# Substitutions in a minibinder against a helix-turn-helix domain-containing protein

The target was a helix-turn-helix domain-containing protein from Mycobacteriales.

Target sequence: MSHTVLPVADDRDLLAALRAVLAGQEQVSISTPEESVPLPDSVRRLLVDAVTALDQGQAVTVEPHRTVLTTQEAAELLGITRPTLVRLLEAGKIPYTSPGRHRRVELADVLEFQRRERARRGQVFEEMAHEETPDPGDATDGFVSRPADPG

Starting binder, the initial reference: VDPDDRIRPSYIDADVSTLSQAQAERLAARAYRFLTRALHAIDPNFRFAIQIVRDPRGLPILRFAHIGSDRQQALLNAALDGFEADWKRRRQ

All structures and binding outcomes described here were computed, and none was measured.

## Arg91Tyr

Arg91Tyr, in the binder's second helix, was predicted to be neutral. The arginine had formed a salt bridge with target Glu131, and the tyrosine lay against the same glutamate. Pairing charges here seemed to offer little advantage over simple contact.

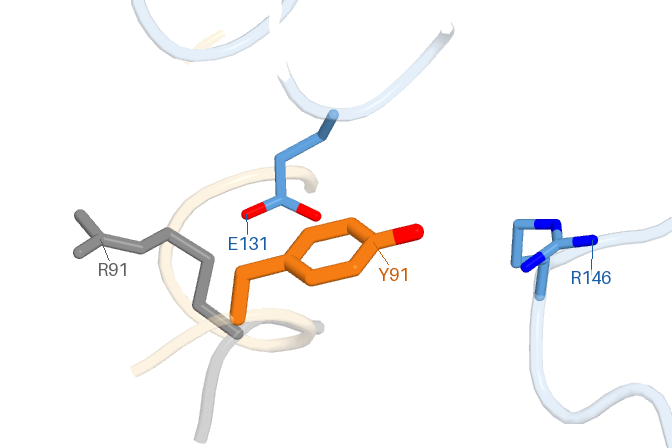
Arg91Tyr near target Glu131 and Arg146, with the old side chain in gray, the new one in orange and target residues in blue. In every panel, a dashed line is a polar contact in that particular model; some don't hold up in repeat predictions, and the text doesn't count them.

## Leu19Tyr

With Leu19Tyr, predicted binding was much weaker than for the reference. This loop leucine had rested against target Glu126 and Ala129. Tyrosine kept those neighbors, reached target Phe125 and hydrogen-bonded to its backbone. However, binder Val16 lost contact with target Glu126, and binder Thr18 lost its hydrogen bond to target His130. The larger ring may have disturbed the fit of the surrounding loop.

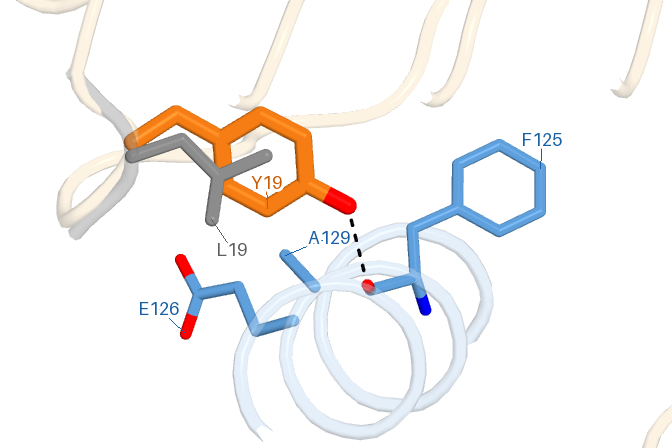
Leu19Tyr with target Phe125, Glu126 and Ala129.

## Tyr32Arg

Tyr32Arg left predicted binding about the same. The tyrosine, in the binder's first helix, had no consistent partner on the target, and arginine only grazed target Gly142, probably too lightly to matter.

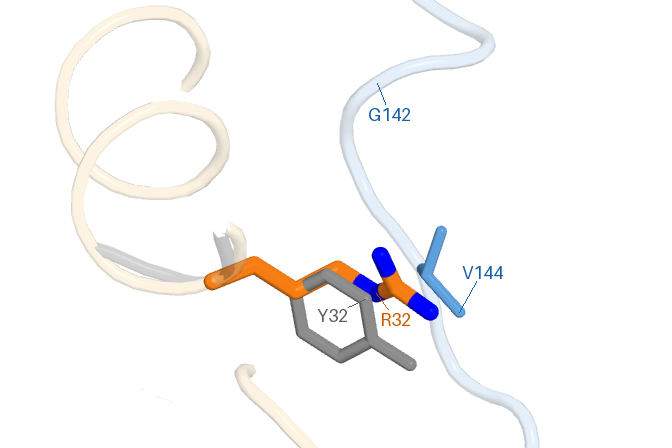
Tyr32Arg shown with target Gly142 and Val144.

## Ala14Val

The Ala14Val mutant showed no clear predicted gain or loss. On the binder's first strand, valine sat against target Arg121 and Phe125, as alanine had. The extra bulk appeared tolerable, although binder Asp15 lost its backbone hydrogen bond with target Arg118, binder Thr18 its hydrogen bond to target His130, and binder Arg91 its salt bridge with target Glu131.

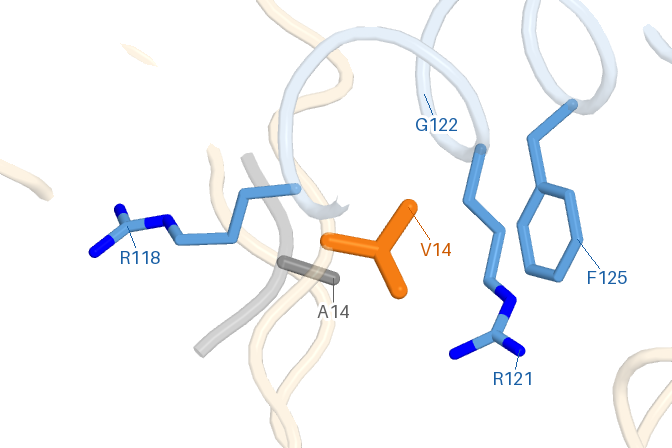
Ala14Val among target Arg118, Arg121, Gly122 and Phe125.

## Phe64Trp

On the binder's third strand, Phe64Trp was predicted to be neutral. Either aromatic side chain met target Phe125, but the binder settled differently with tryptophan. Binder Val16 and Leu62 left that target ring while binder Glu84 reached it, and binder Arg30 met target Met128. These exchanges may have roughly cancelled.

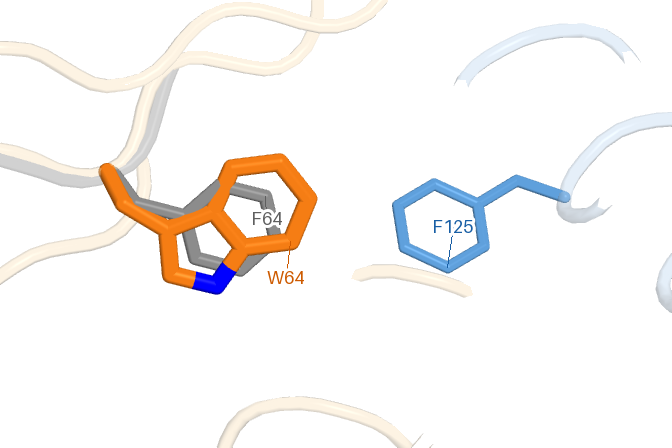
Phe64Trp beside target Phe125.

## Tyr32Asn

Predicted binding was essentially unchanged by Tyr32Asn. Neither side chain engaged the target consistently. Together with the arginine mutant, this suggested that binder position 32 lay outside the working interface.

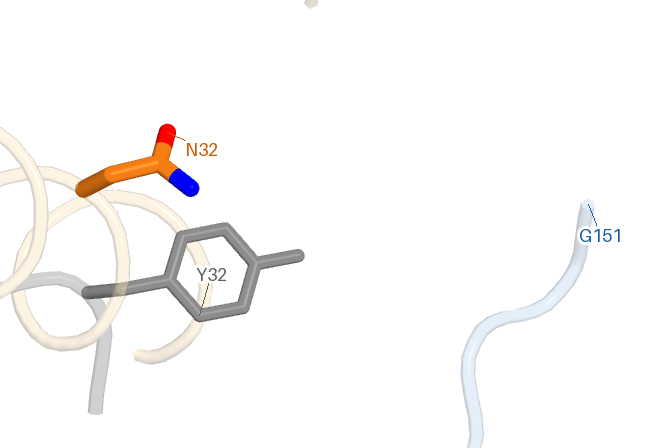
Tyr32Asn shown with target Gly151.

## Val16Arg

Val16Arg was predicted to be deleterious. The loop valine had nestled against target Phe125 and Glu126, whereas arginine found no lasting partner and the binder moved. Binder Asp13 lost its contact and Asp15 its salt bridge with target Arg118, and the backbone of binder Ser17 lost its hydrogen bond to target Glu126.

New hydrogen bonds, from binder Arg33 to the target Gly137 backbone and from binder Trp87 to target Glu131, apparently did not compensate. A long, charged side chain seemed a poor replacement for a compact hydrophobic one.

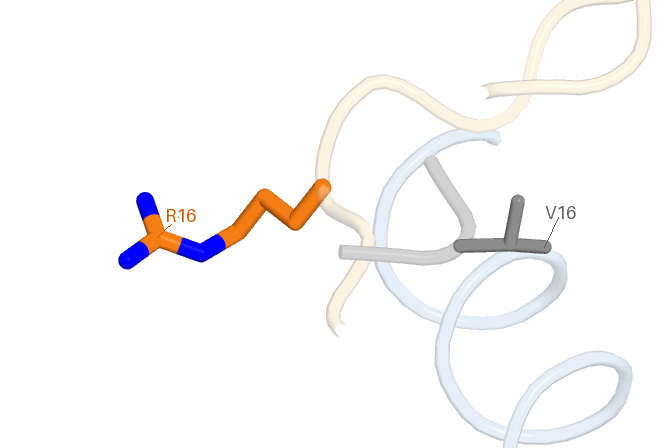
Val16Arg, with no target residue near enough to draw.

## Lys88Leu

Lys88Leu, in the binder's second helix, made little difference to predicted binding. Lysine had touched target Val124 while holding its positive charge near target Arg120. In the altered pose, leucine stayed largely clear of the target. Relief from repulsion may have offset the lost contact, or neither mattered much.

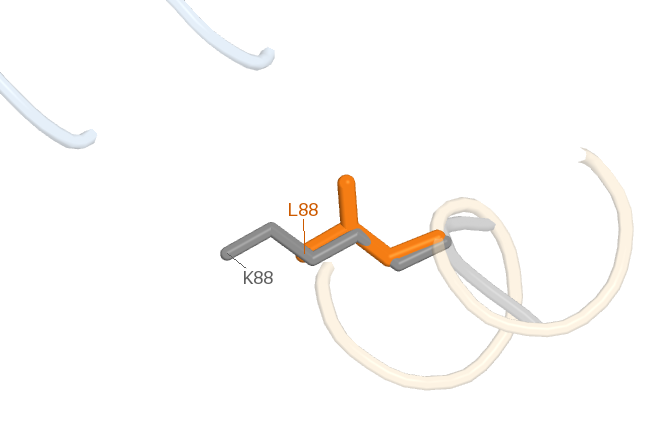
Lys88Leu, with no target residue within drawing range.

## Ala14Glu

Ala14Glu produced a large predicted loss. Alanine had fitted against target Arg121 and Phe125, but the mutant could not be placed reliably on the target, so its contacts offered no explanation. Since valine was tolerated, glutamate's charge or greater length was a plausible cause, despite the nearby target arginines.

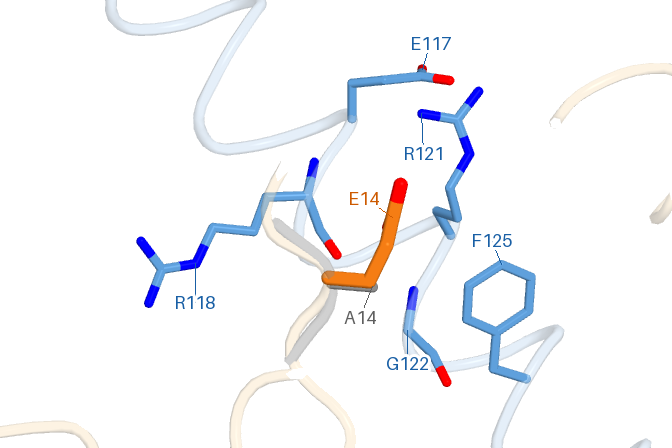
Ala14Glu overlaid on the reference pose, with target Glu117, Arg118, Arg121, Gly122 and Phe125.

## Phe64Ile

For Phe64Ile, predicted binding was comparable to the reference. Isoleucine gave up the contact with target Phe125, and the binder repositioned. Target Arg121 lost its salt bridge with binder Asp81 but gained contact with binder Ile12 and a hydrogen bond to the binder Asp13 backbone. With tryptophan also tolerated, position 64 appeared to accept hydrophobic side chains of quite different sizes.

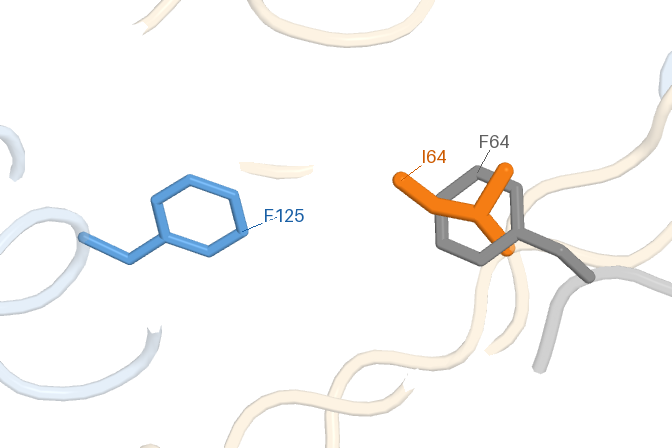
Phe64Ile shown with target Phe125.

## Thr18Tyr

The binder loop substitution Thr18Tyr was predicted to be neutral. Threonine's side-chain hydrogen bonds to target Glu126 and His130 disappeared, but tyrosine still leaned on that glutamate and bonded to it through the main chain. This backbone interaction may have mattered more than the side chain's identity.

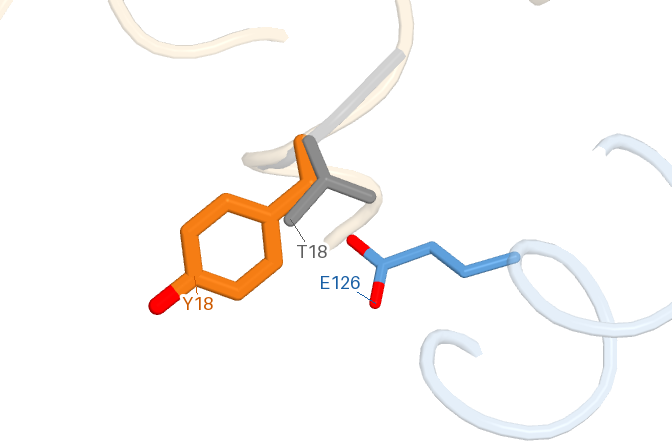
Thr18Tyr next to target Glu126.

## Asn77Phe

Asn77Phe left predicted binding near that of the reference. From the binder's second helix, asparagine had only skimmed target Gly79, Ile80 and Arg121. Phenylalanine made firmer hydrophobic contact with target Ile80. As the pose changed, binder Arg33 reached target Thr140 and binder Arg30 lost its salt bridge with target Glu132, perhaps offsetting any benefit.

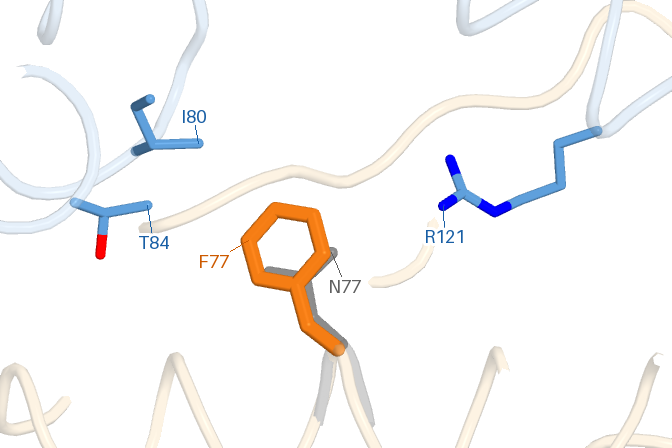
Asn77Phe with target Ile80, Thr84 and Arg121.

## Asp70Ala

With Asp70Ala, predicted binding was stronger. The aspartate, in the binder's second helix, had placed a negative charge close to target Glu76. Alanine instead tucked against target Ile80 and Thr81 in an adjusted pose. Binder Pro3 now met target Gln72, while binder Asp4 touched target Thr81 and hydrogen-bonded to the target Arg82 backbone.

Removing the repulsion and shortening the side chain probably let the binder sit more closely on this target loop. The mutant replaced the starting design as the reference.

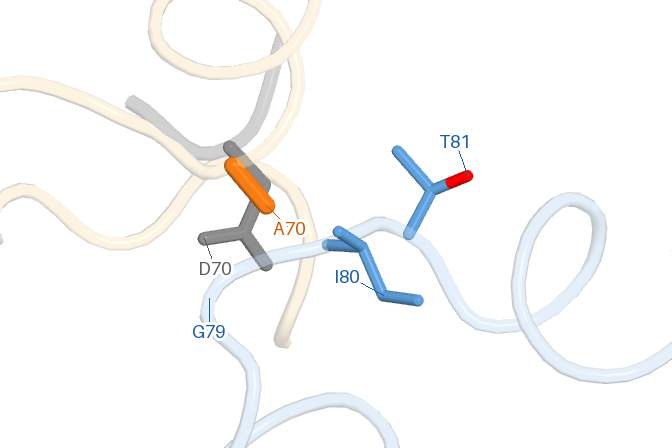
Asp70Ala beside target Gly79, Ile80 and Thr81.

## Ser10Leu

Ser10Leu, added to the Asp70Ala reference, was predicted to be beneficial. Serine, on the binder's first strand, had made no persistent target contact, and leucine only brushed target Gly79. Elsewhere, binder Arg8 recovered a hydrogen bond to the target Glu76 backbone, binder Pro56 met target Asp49, and binder Gln73 left target Gly79.

The faint direct contact did not readily explain the gain, though leucine may have steadied the strand or its surroundings. Ser10Leu/Asp70Ala became the reference.

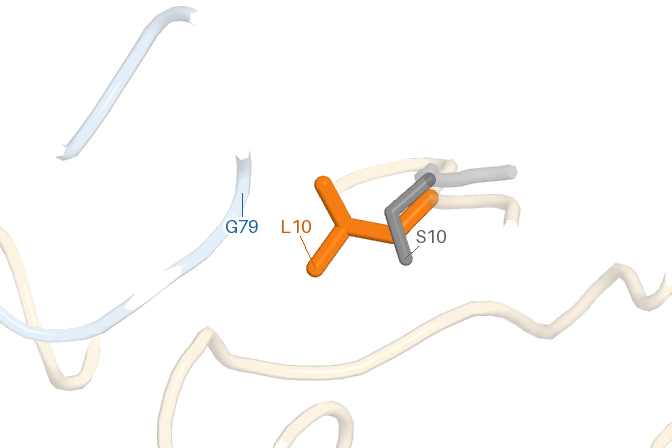
Ser10Leu near target Gly79.

## Leu10Asp

At the same position, Leu10Asp made predicted binding far weaker. Aspartate lost even the light touch on target Gly79, and the binder shifted. Binder Pro3 and Asp4 lost their interactions with target Gln72, Thr81 and Arg82. In exchange, binder Gln73 met target Gly79, and binder Asn77 hydrogen-bonded to the backbone of target Leu78 and Gly79.

Aspartate is poorly suited to strands and costly to shield from water, either of which might explain the preference for leucine. The reference kept Leu10.

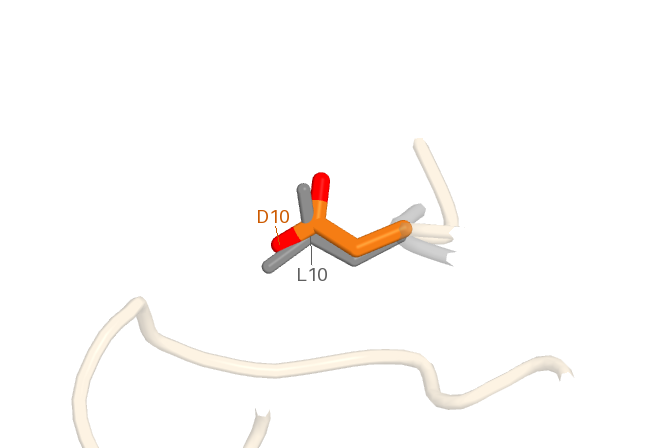
Leu10Asp, with no target residue close enough to appear.

## Ala74Asp

Ala74Asp, in the binder's second helix, gave a predicted gain. In the reference, alanine no longer held any regular contact with the target. Aspartate lay against target Thr81 and Thr84, hydrogen-bonding to their side chains and to the Thr81 backbone. A carboxylate is a good acceptor for hydroxyl and amide groups, which probably accounted for the benefit.

Binder Arg71 and Gln73 also gained contact with target Thr81 and Gly79, respectively, although binder Pro56 left target Asp49 and binder Asp81 came near the similarly charged target Glu117. Ser10Leu/Asp70Ala/Ala74Asp was carried forward as the reference.

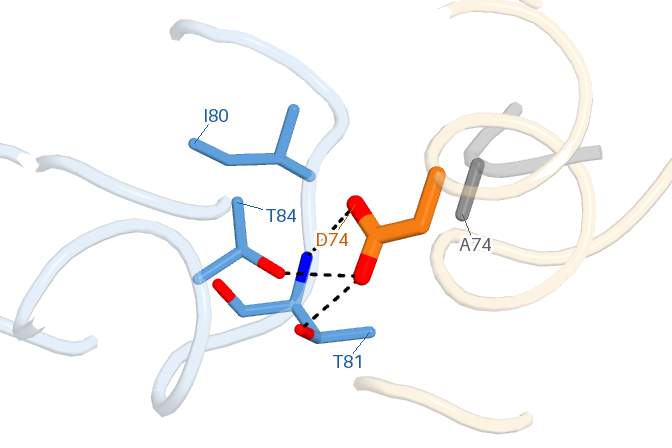
Ala74Asp with target Ile80, Thr81 and Thr84.

## Asp74Ser

Predicted binding was weaker after Asp74Ser. Serine scarcely reached target Thr81 and Thr84, and the aspartate's hydrogen bonds were gone. As alanine and serine each fell short of aspartate, the site seemed to reward the carboxylate's reach and acceptor strength. Binder Asp74 was retained.

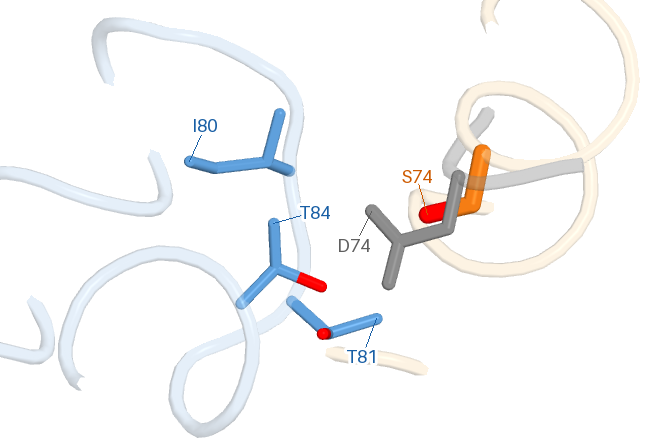
Asp74Ser with target Ile80, Thr81 and Thr84.

## Gln73Asn

Gln73Asn, in the binder's second helix, was predicted to be neutral. Glutamine had rested on target Gly79, while the shorter asparagine hydrogen-bonded to that residue's backbone. The interactions appeared to be of similar value, and the reference stayed as it was.

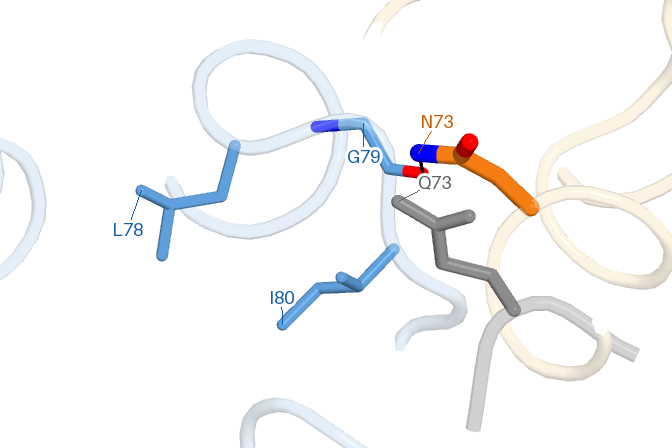
Gln73Asn alongside target Leu78, Gly79 and Ile80.

## Ser10Leu/Asp70Ala/Ala74Asp

The best design of the series was Ser10Leu/Asp70Ala/Ala74Asp. Its predicted binding was far stronger than that of the starting design, and its interface was modelled with confidence.

Final binder sequence: VDPDDRIRPLYIDADVSTLSQAQAERLAARAYRFLTRALHAIDPNFRFAIQIVRDPRGLPILRFAHIGSARQQDLLNAALDGFEADWKRRRQ

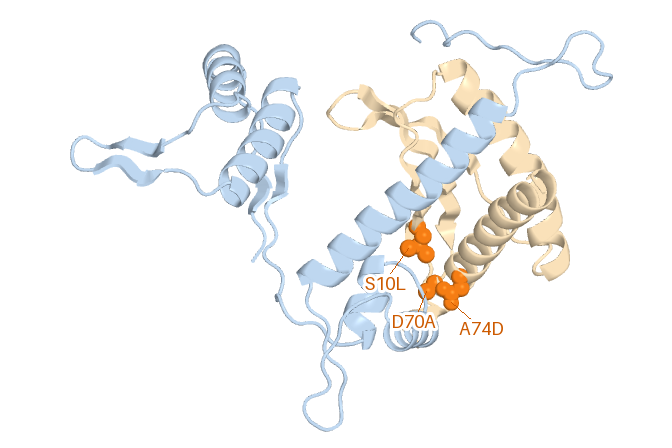
The whole final complex, with the target in pale blue, the binder in pale orange and the Ser10Leu/Asp70Ala/Ala74Asp side chains as orange spheres.

## What the predictions favored

Much of the modelled interface followed the target helix from Arg118 to Glu131. Binder Ala14, Val16, Leu27, Leu62, Phe64 and Phe83 surrounded target Phe125 with hydrophobic side chains, and binder Trp87 covered target Val124 and Met128. Complementary charges bordered this patch: binder Asp15, Asp81 and Glu84 faced the target arginines at 118, 120 and 121, while binder Arg30 and Arg91 faced target Glu132 and Glu131. Most of these binder positions were never varied, so their individual importance remained untested.

Along that helix, the predictions favored a small nonpolar residue at binder position 14 and aliphatic residues at 16 and 19. Near the target loop from Gly79 to Thr81, where the improvements arose, they favored hydrophobic leucine at binder position 10, small uncharged alanine at 70, and aspartate at 74 to accept hydrogen bonds from the target threonines. Binder positions 18, 32, 64, 73, 77, 88 and 91 tolerated the substitutions tried without clear benefit.

The predictions argued against an acidic residue at binder positions 10, 14 or 70, arginine at 16 and tyrosine at 19. The value of a charge appeared to depend on its immediate neighbors: aspartate was disfavored beside target Glu76, yet favored one turn along the binder helix, where target Thr81 and Thr84 offered it hydrogen bonds.